User: The target is UPF0122 protein SAMN04488123_104190.

Target sequence: MRMNALFDFYHPLLTEKQRNYLHLYYYDDYSLGEISENFNVSRQAVYDNIRRSEQVLEEYEAKLRLDERYRQRQQLYQKLREEADASTSPAFFSIIDALERSEE

Starting minibinder: MSPESEKRIIEMLLEIYEKLVMSADPGDLEHLFKPAGAPEGLVKIVSEGSDSPDIKAFAKSVLEKMDSILSDWLRRNS

Predicted complex (target, then binder):
Amino acid sequence: MRMNALFDFYHPLLTEKQRNYLHLYYYDDYSLGEISENFNVSRQAVYDNIRRSEQVLEEYEAKLRLDERYRQRQQLYQKLREEADASTSPAFFSIIDALERSEE
Amino acid sequence: MSPESEKRIIEMLLEIYEKLVMSADPGDLEHLFKPAGAPEGLVKIVSEGSDSPDIKAFAKSVLEKMDSILSDWLRRNS
């Protein structure tokens, strides 16, 4: 999911509150109401924080493009696998596997 | 594998190499060299496995281009 990907790249640049609300919402499957109750704030305040945090993540991605570059490389690795056939050396596929793992 | 497929694979490996070098952190050269060496090795594997003199010549030109890309990056970041 897009927001999970952006959070993985950029969460160090968020405030603690932004990071906590986004993590609860996108990773722990908390509802706005559940977050609201947990932190004793209004649902609107939770929604506003999450929406602002999403905008911040999109702004970082617009400038740095870490997720886009990562996805472009993953597409190329998939195309390499599709172009290679059964006559291709097993070493070829082992090296692609190692390259993909180096990016995780 | 057909020469057409060999050529496409070598072209994709050059593109991957370019993207890896362009995303490299100057402070983490080990991370740069480890992944970047994989595309060069793959080009050599395709070239050695090909019966096409045209593919072998193309692979050589791509390996030279890869060397140039890395040298330029190192010069800018030294």

All structures and effects here are computed predictions, with no binding measurements behind them.

What does P35V do to the binder?

Reply: Pro35, in the binder's second helix, has no consistent contact with the target. With valine, predicted affinity is higher, and this becomes the working design. Val35 only grazes the target's Leu99 and Ser102, so contacts explain little. Removing a proline may steady the helix.

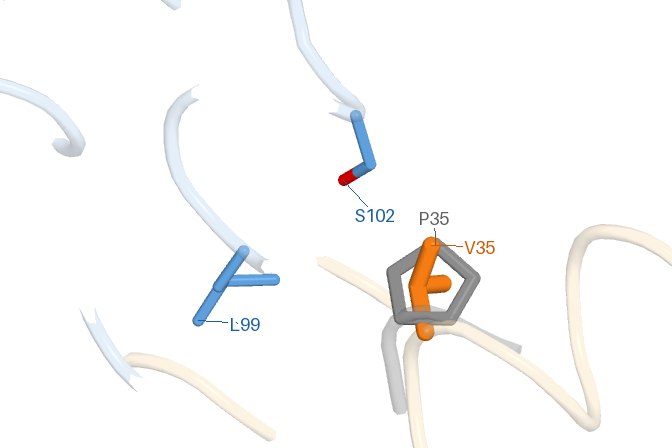
P35V beside target Leu99 and Ser102, with the old side chain gray, the new one orange and target residues blue. Each close-up shows one of several predicted models, with close polar atoms joined by dashes; some don't hold up in repeat predictions, and the text doesn't count them.

User: What about S23E?

Reply: Ser23, in the binder's first helix, brushes the target's Arg69 and Arg73. Predicted affinity is about the same, so serine stays. Glu23 rests against Arg69 and forms a salt bridge with Arg73, while binder His31 gains target Ser102 and binder Ile16 loses target Leu80. The charge pair may only repay the cost of shedding water.

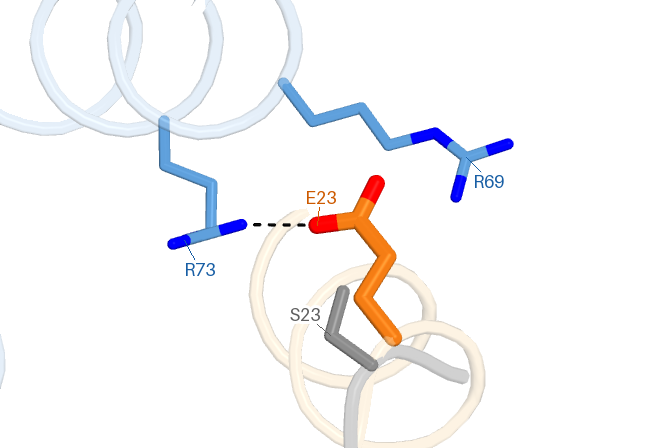
S23E with target Arg69 and Arg73.

User: How does I16L fare?

Reply: Ile16, in the first helix, lies against the target's Leu76, Tyr77 and Leu80. The mutation is predicted to be advantageous and joins the working design. Leu16 keeps Leu76 and Tyr77 and exchanges Leu80 for Arg73. Binder Leu20 and Val35 also settle against target Leu99, and binder Leu42 reaches target Ile96. Moving the side chain's branch point may let both helices fit more closely.

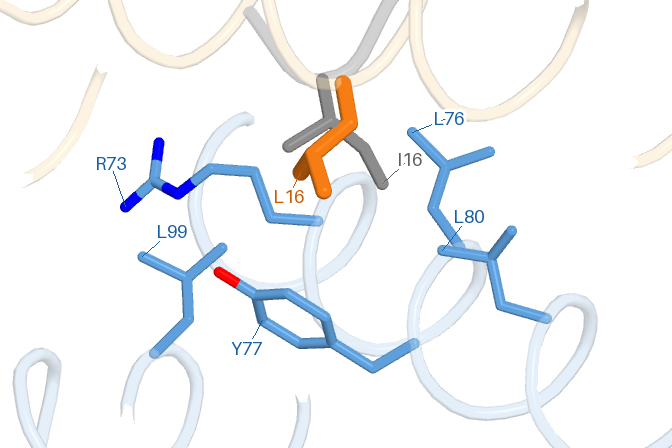
I16L among target Arg73, Leu76, Tyr77, Leu80 and Leu99.

User: And I9Y?

Reply: Ile9, in the first helix, nestles among the target's Leu80, Glu83, Ala84 and Phe92. Predicted affinity is much lower, and isoleucine stays. The variant cannot be placed reliably on the target, so its contacts are unknown. Tyrosine may be too bulky for this mostly nonpolar site.

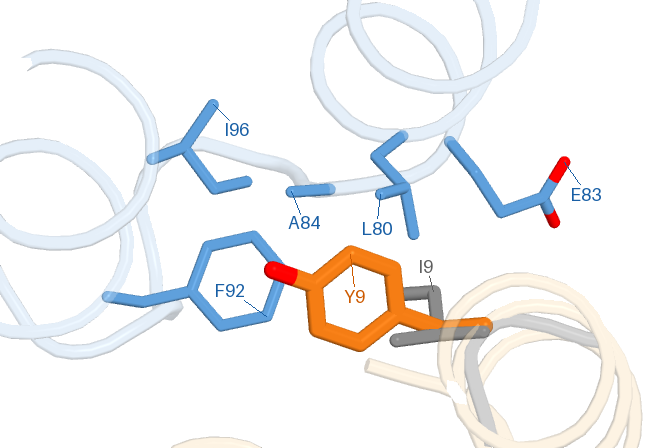
I9Y overlaid on the earlier design's pose, with target Leu80, Glu83, Ala84, Phe92 and Ile96.

User: What happens with K19S?

Reply: Lys19, in the first helix, hydrogen-bonds to the target's Gln72 and lies along Gln72, Arg73 and Leu76. Serine gives much higher predicted affinity and is carried forward. Ser19 hydrogen-bonds to the backbone of target Arg69 and sits against target Arg73, bonding to it through both side chain and backbone. Binder Leu16 gains target Leu99 and binder Met22 gains Arg69, though binder Ile45 loosens from target Phe92. The short side chain probably allows the close approach these hydrogen bonds need.

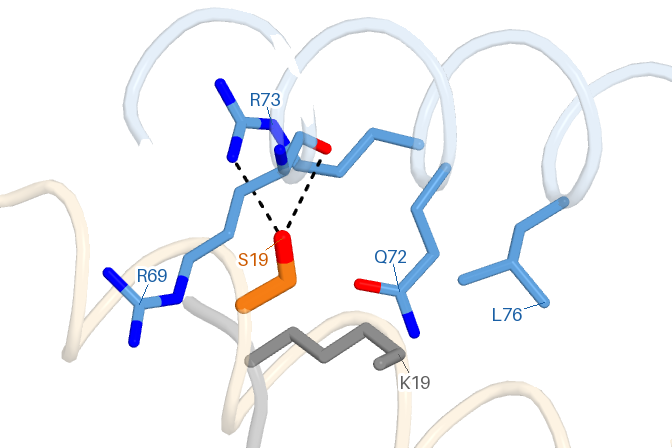
K19S with target Arg69, Gln72, Arg73 and Leu76.

User: What is the effect of S5K?

Reply: Ser5, early in the first helix, touches and hydrogen-bonds to the target's Glu83. Lysine is predicted to be tolerated without benefit, so it is not kept. It still touches Glu83 but swaps the hydrogen bond for a salt bridge with target Asp85. Binder Arg8 and Ile9 lose their packing against target Glu83 and Leu80, respectively, so gains and losses may cancel.

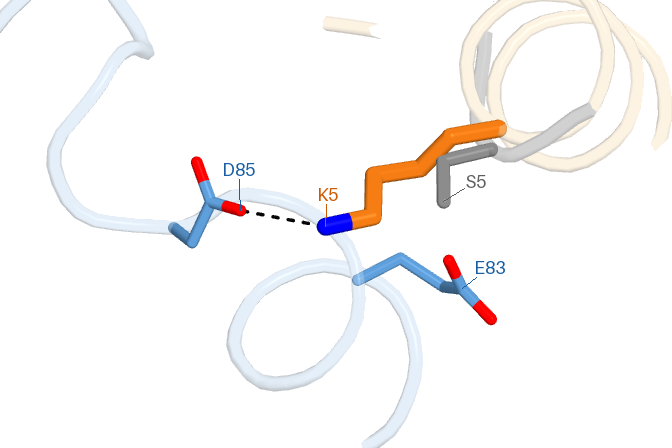
S5K near target Glu83 and Asp85.

User: How about M12I?

Reply: Met12 stretches from the first helix across the target's Leu76, Lys79, Leu80 and Glu83. Predicted affinity hardly moves, and methionine remains. Ile12 keeps all of these but Glu83, while binder Ile9 loses target Leu80 and binder Pro39 loses target Leu99. Covering the leucines and the lysine's carbon chain seems sufficient here.

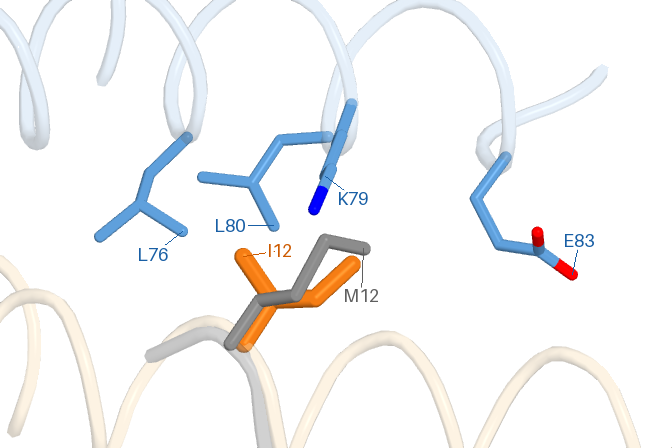
M12I against target Leu76, Lys79, Leu80 and Glu83.

User: What does L29E do?

Reply: Leu29, in the second helix, makes no lasting contact with the target. The mutation is predicted to be neutral and is left out. Glu29 does not engage the target either, which probably explains why the added charge matters so little.

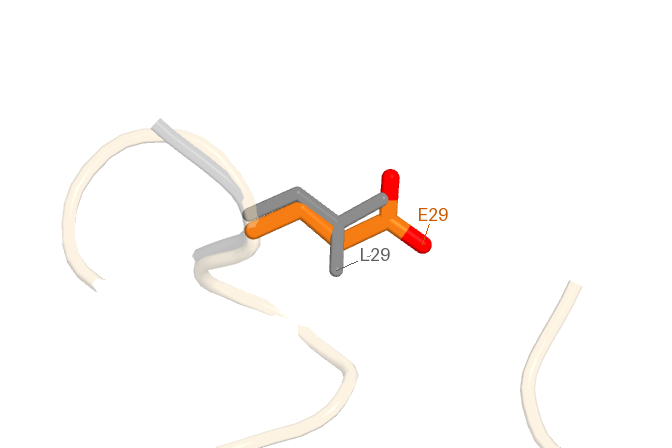
L29E, with no target residue near enough to draw.

User: And I45V?

Reply: Ile45, in the second helix, skims the target's Ser89, Ala91, Phe92 and Ile95. Valine leaves predicted affinity essentially unchanged, so the working design stands. Val45 falls out of regular contact, and binder Pro39 and Val46 lose target Leu99 and Phe92, respectively. These contacts appear to contribute little.

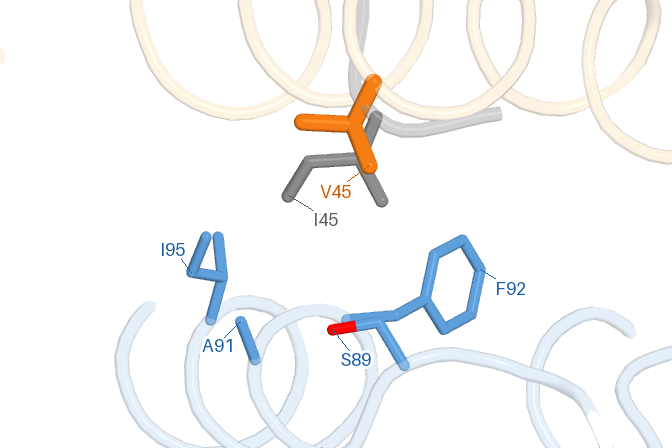
I45V beside target Ser89, Ala91, Phe92 and Ile95.

User: What does I9Y do now that the binder carries Ser19?

Reply: Ile9 still sits among the target's Leu80, Glu83, Ala84 and Phe92. Tyrosine is predicted to be damaging, though less severely than before, and is not adopted. Tyr9 touches the same residues and adds a hydrogen bond to the backbone of Leu80. Binder Ile45 regains Phe92, but binder Ser5, Pro39 and Leu42 lose their packing with target Glu83, Leu99 and Ile96, respectively. Making room for the ring probably disturbs the wider interface.

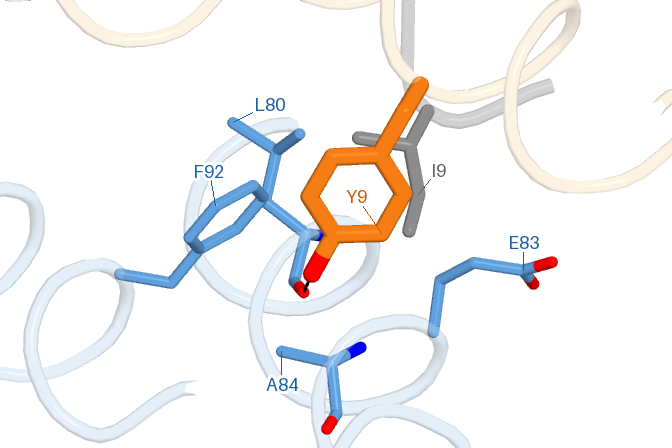
I9Y among target Leu80, Glu83, Ala84 and Phe92.

User: How does S19Y fare?

Reply: Binder Ser19 hydrogen-bonds to the target's Arg73 and to the backbone of its Arg69. Predicted affinity is far lower with tyrosine, so serine stays. Tyr19 lies along target Gln72, Arg73 and Leu76, much like the original lysine. Serine's hydrogen bonds vanish, and binder Leu16 loses target Leu99. Both larger residues may hold the helices too far apart.

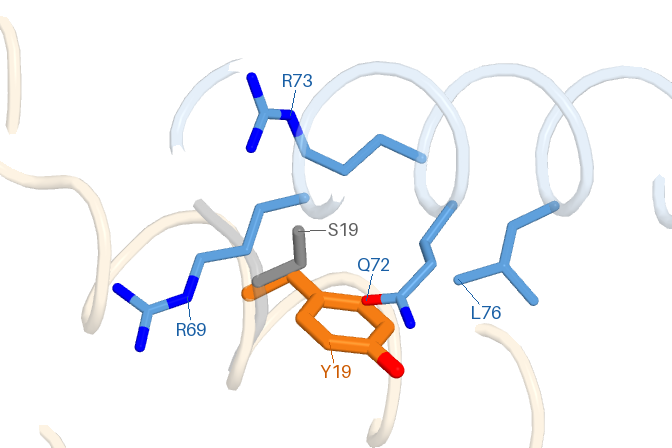
S19Y with target Arg69, Gln72, Arg73 and Leu76.

User: What about L16I?

Reply: Binder Leu16 now touches the target's Arg73, Tyr77 and Leu99. The return to isoleucine is predicted to be tolerated, with no real change, and leucine is retained. Ile16 goes back to target Leu76, Tyr77 and Leu80, while binder Leu20 and Pro39 lose Leu99. Leucine's earlier advantage may depend on its surroundings, mattering less once binder Ser19 anchors the helix.

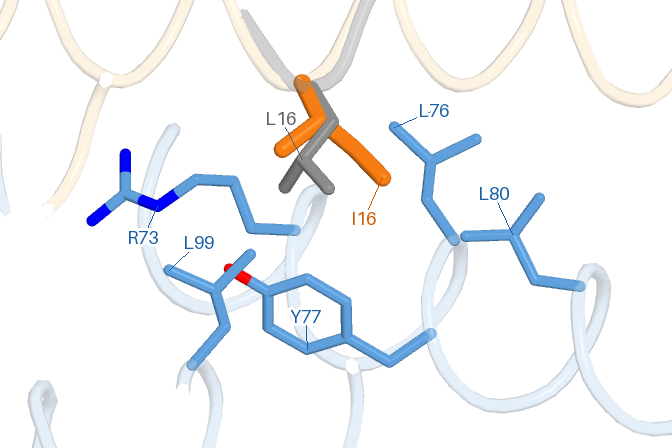
L16I among target Arg73, Leu76, Tyr77, Leu80 and Leu99.

User: What happens with M12F?

Reply: Binder Met12 covers the target's Leu76, Lys79, Leu80 and Glu83. This variant has similar predicted affinity and is set aside. Like isoleucine, phenylalanine gives up only Glu83 among these neighbors, suggesting a site open enough for a ring.

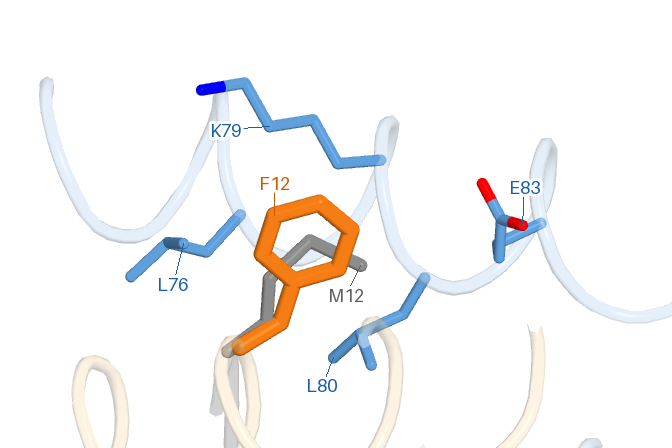
M12F against target Leu76, Lys79, Leu80 and Glu83.

User: And L42A?

Reply: Leu42, in the second helix, meets the target's Phe92, Ile95 and Ile96. Predicted affinity holds about level, and the working design keeps leucine. Ala42 reaches only Phe92, which binder Ile45 now leans on too. That may compensate, or the lost contacts may simply matter little.

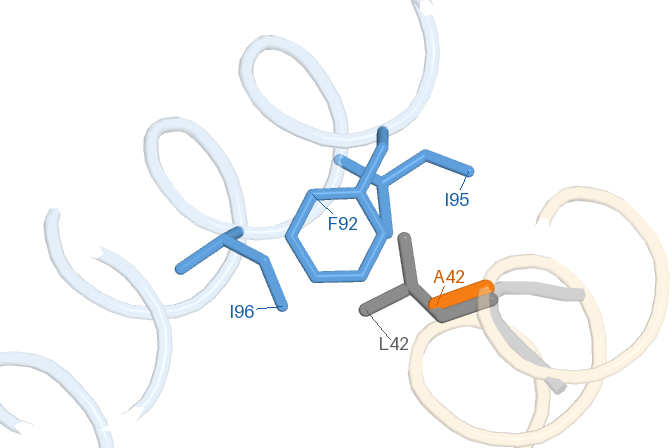
L42A with target Phe92, Ile95 and Ile96.

User: What is the effect of M1I?

Reply: Met1, in the binder's opening loop, hydrogen-bonds through its backbone to the target's Ser87. Isoleucine is predicted to be neutral and is not taken up. It makes the same bond, as expected for an interaction that does not use the side chain.

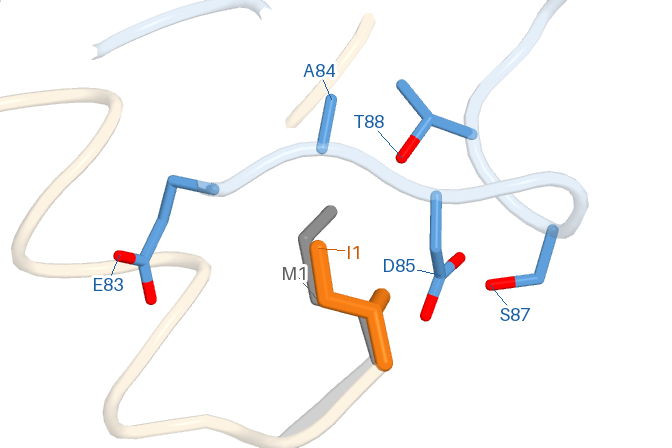
M1I near target Glu83, Ala84, Asp85, Ser87 and Thr88.

User: How about L16Q?

Reply: Binder Leu16 fits between the target's Arg73, Tyr77 and Leu99. Glutamine is predicted to be severely damaging, so leucine stays. No dependable bound arrangement emerges for this variant. Since leucine and isoleucine both suit the site, the likely cost is burying a polar amide against a nonpolar surface.

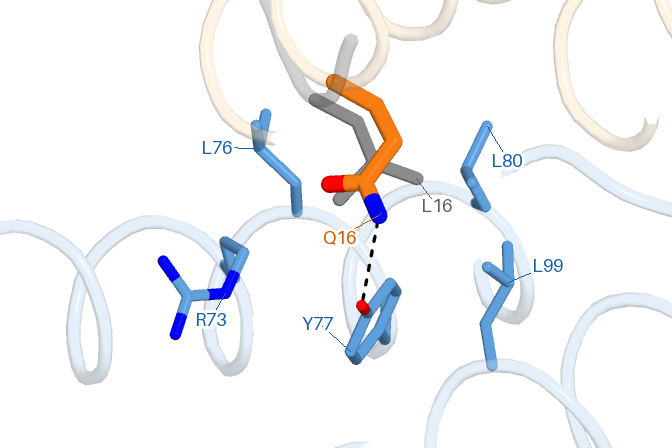
L16Q with target Arg73, Leu76, Tyr77, Leu80 and Leu99.

User: What does M12Y do?

Reply: Binder Met12 again starts against the target's Leu76, Lys79, Leu80 and Glu83. There is little change in predicted affinity, and methionine is kept. Tyr12 touches Leu76, Lys79 and Leu80, just as isoleucine and phenylalanine do, so nonpolar surface seems to count for more than exact shape.

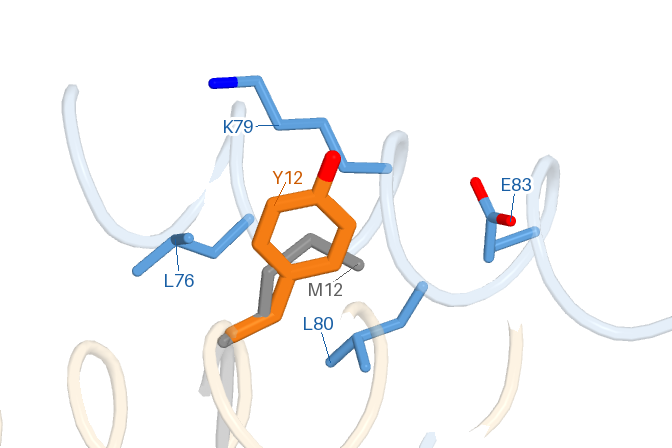
M12Y against target Leu76, Lys79, Leu80 and Glu83.

User: And I45T?

Reply: Binder Ile45 has only glancing contact with the target's Ser89, Ala91, Phe92 and Ile95. Threonine is predicted to be tolerated without gain, leaving the working design as it is. Thr45 has no persistent partner, and binder Ile9, Pro39 and Val46 lose target Leu80, Leu99 and Phe92, respectively. As with valine, the result suggests a peripheral position.

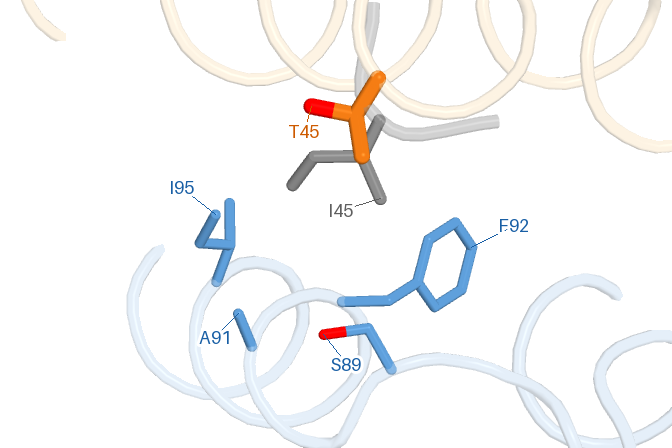
I45T beside target Ser89, Ala91, Phe92 and Ile95.

User: Which design is best overall?

Reply: It is P35V+I16L+K19S, which has a confidently modelled interface and much higher predicted affinity than the start.

Its sequence: MSPESEKRIIEMLLELYESLVMSADPGDLEHLFKVAGAPEGLVKIVSEGSDSPDIKAFAKSVLEKMDSILSDWLRRNS

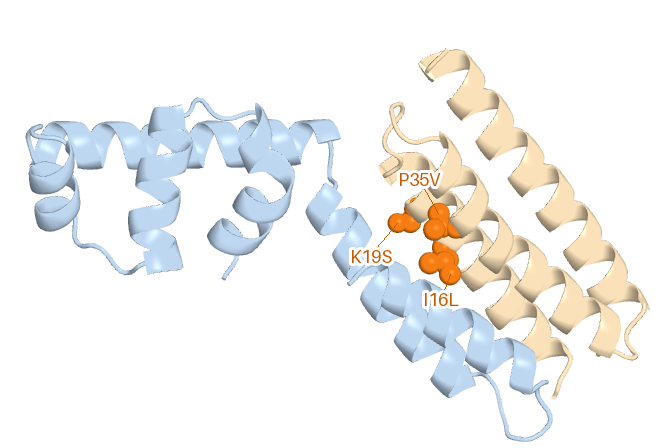
The whole final complex, with the target pale blue, the binder pale orange and the side chains of P35V+I16L+K19S as orange spheres.

User: What does this target want from a binder?

Reply: The predictions favor an interface carried by binder positions 9, 16 and 19 on the first helix. Position 19 does best with small, polar serine, which hydrogen-bonds to target Arg73 and the backbone of target Arg69. Position 16 favors leucine or isoleucine against target Tyr77, and position 9 favors isoleucine over tyrosine beside target Leu80 and Phe92. The second helix adds nonpolar cover from target Phe92 to Leu99, with valine preferred to proline at binder position 35.

Binder position 12 accepts varied hydrophobic or aromatic side chains, and positions 42 and 45 tolerate smaller ones. New salt bridges from positions 5 and 23 bring no predicted gain. The predictions argue against a bulky ring at 9, a polar side chain such as glutamine at 16, and a long or large one at 19.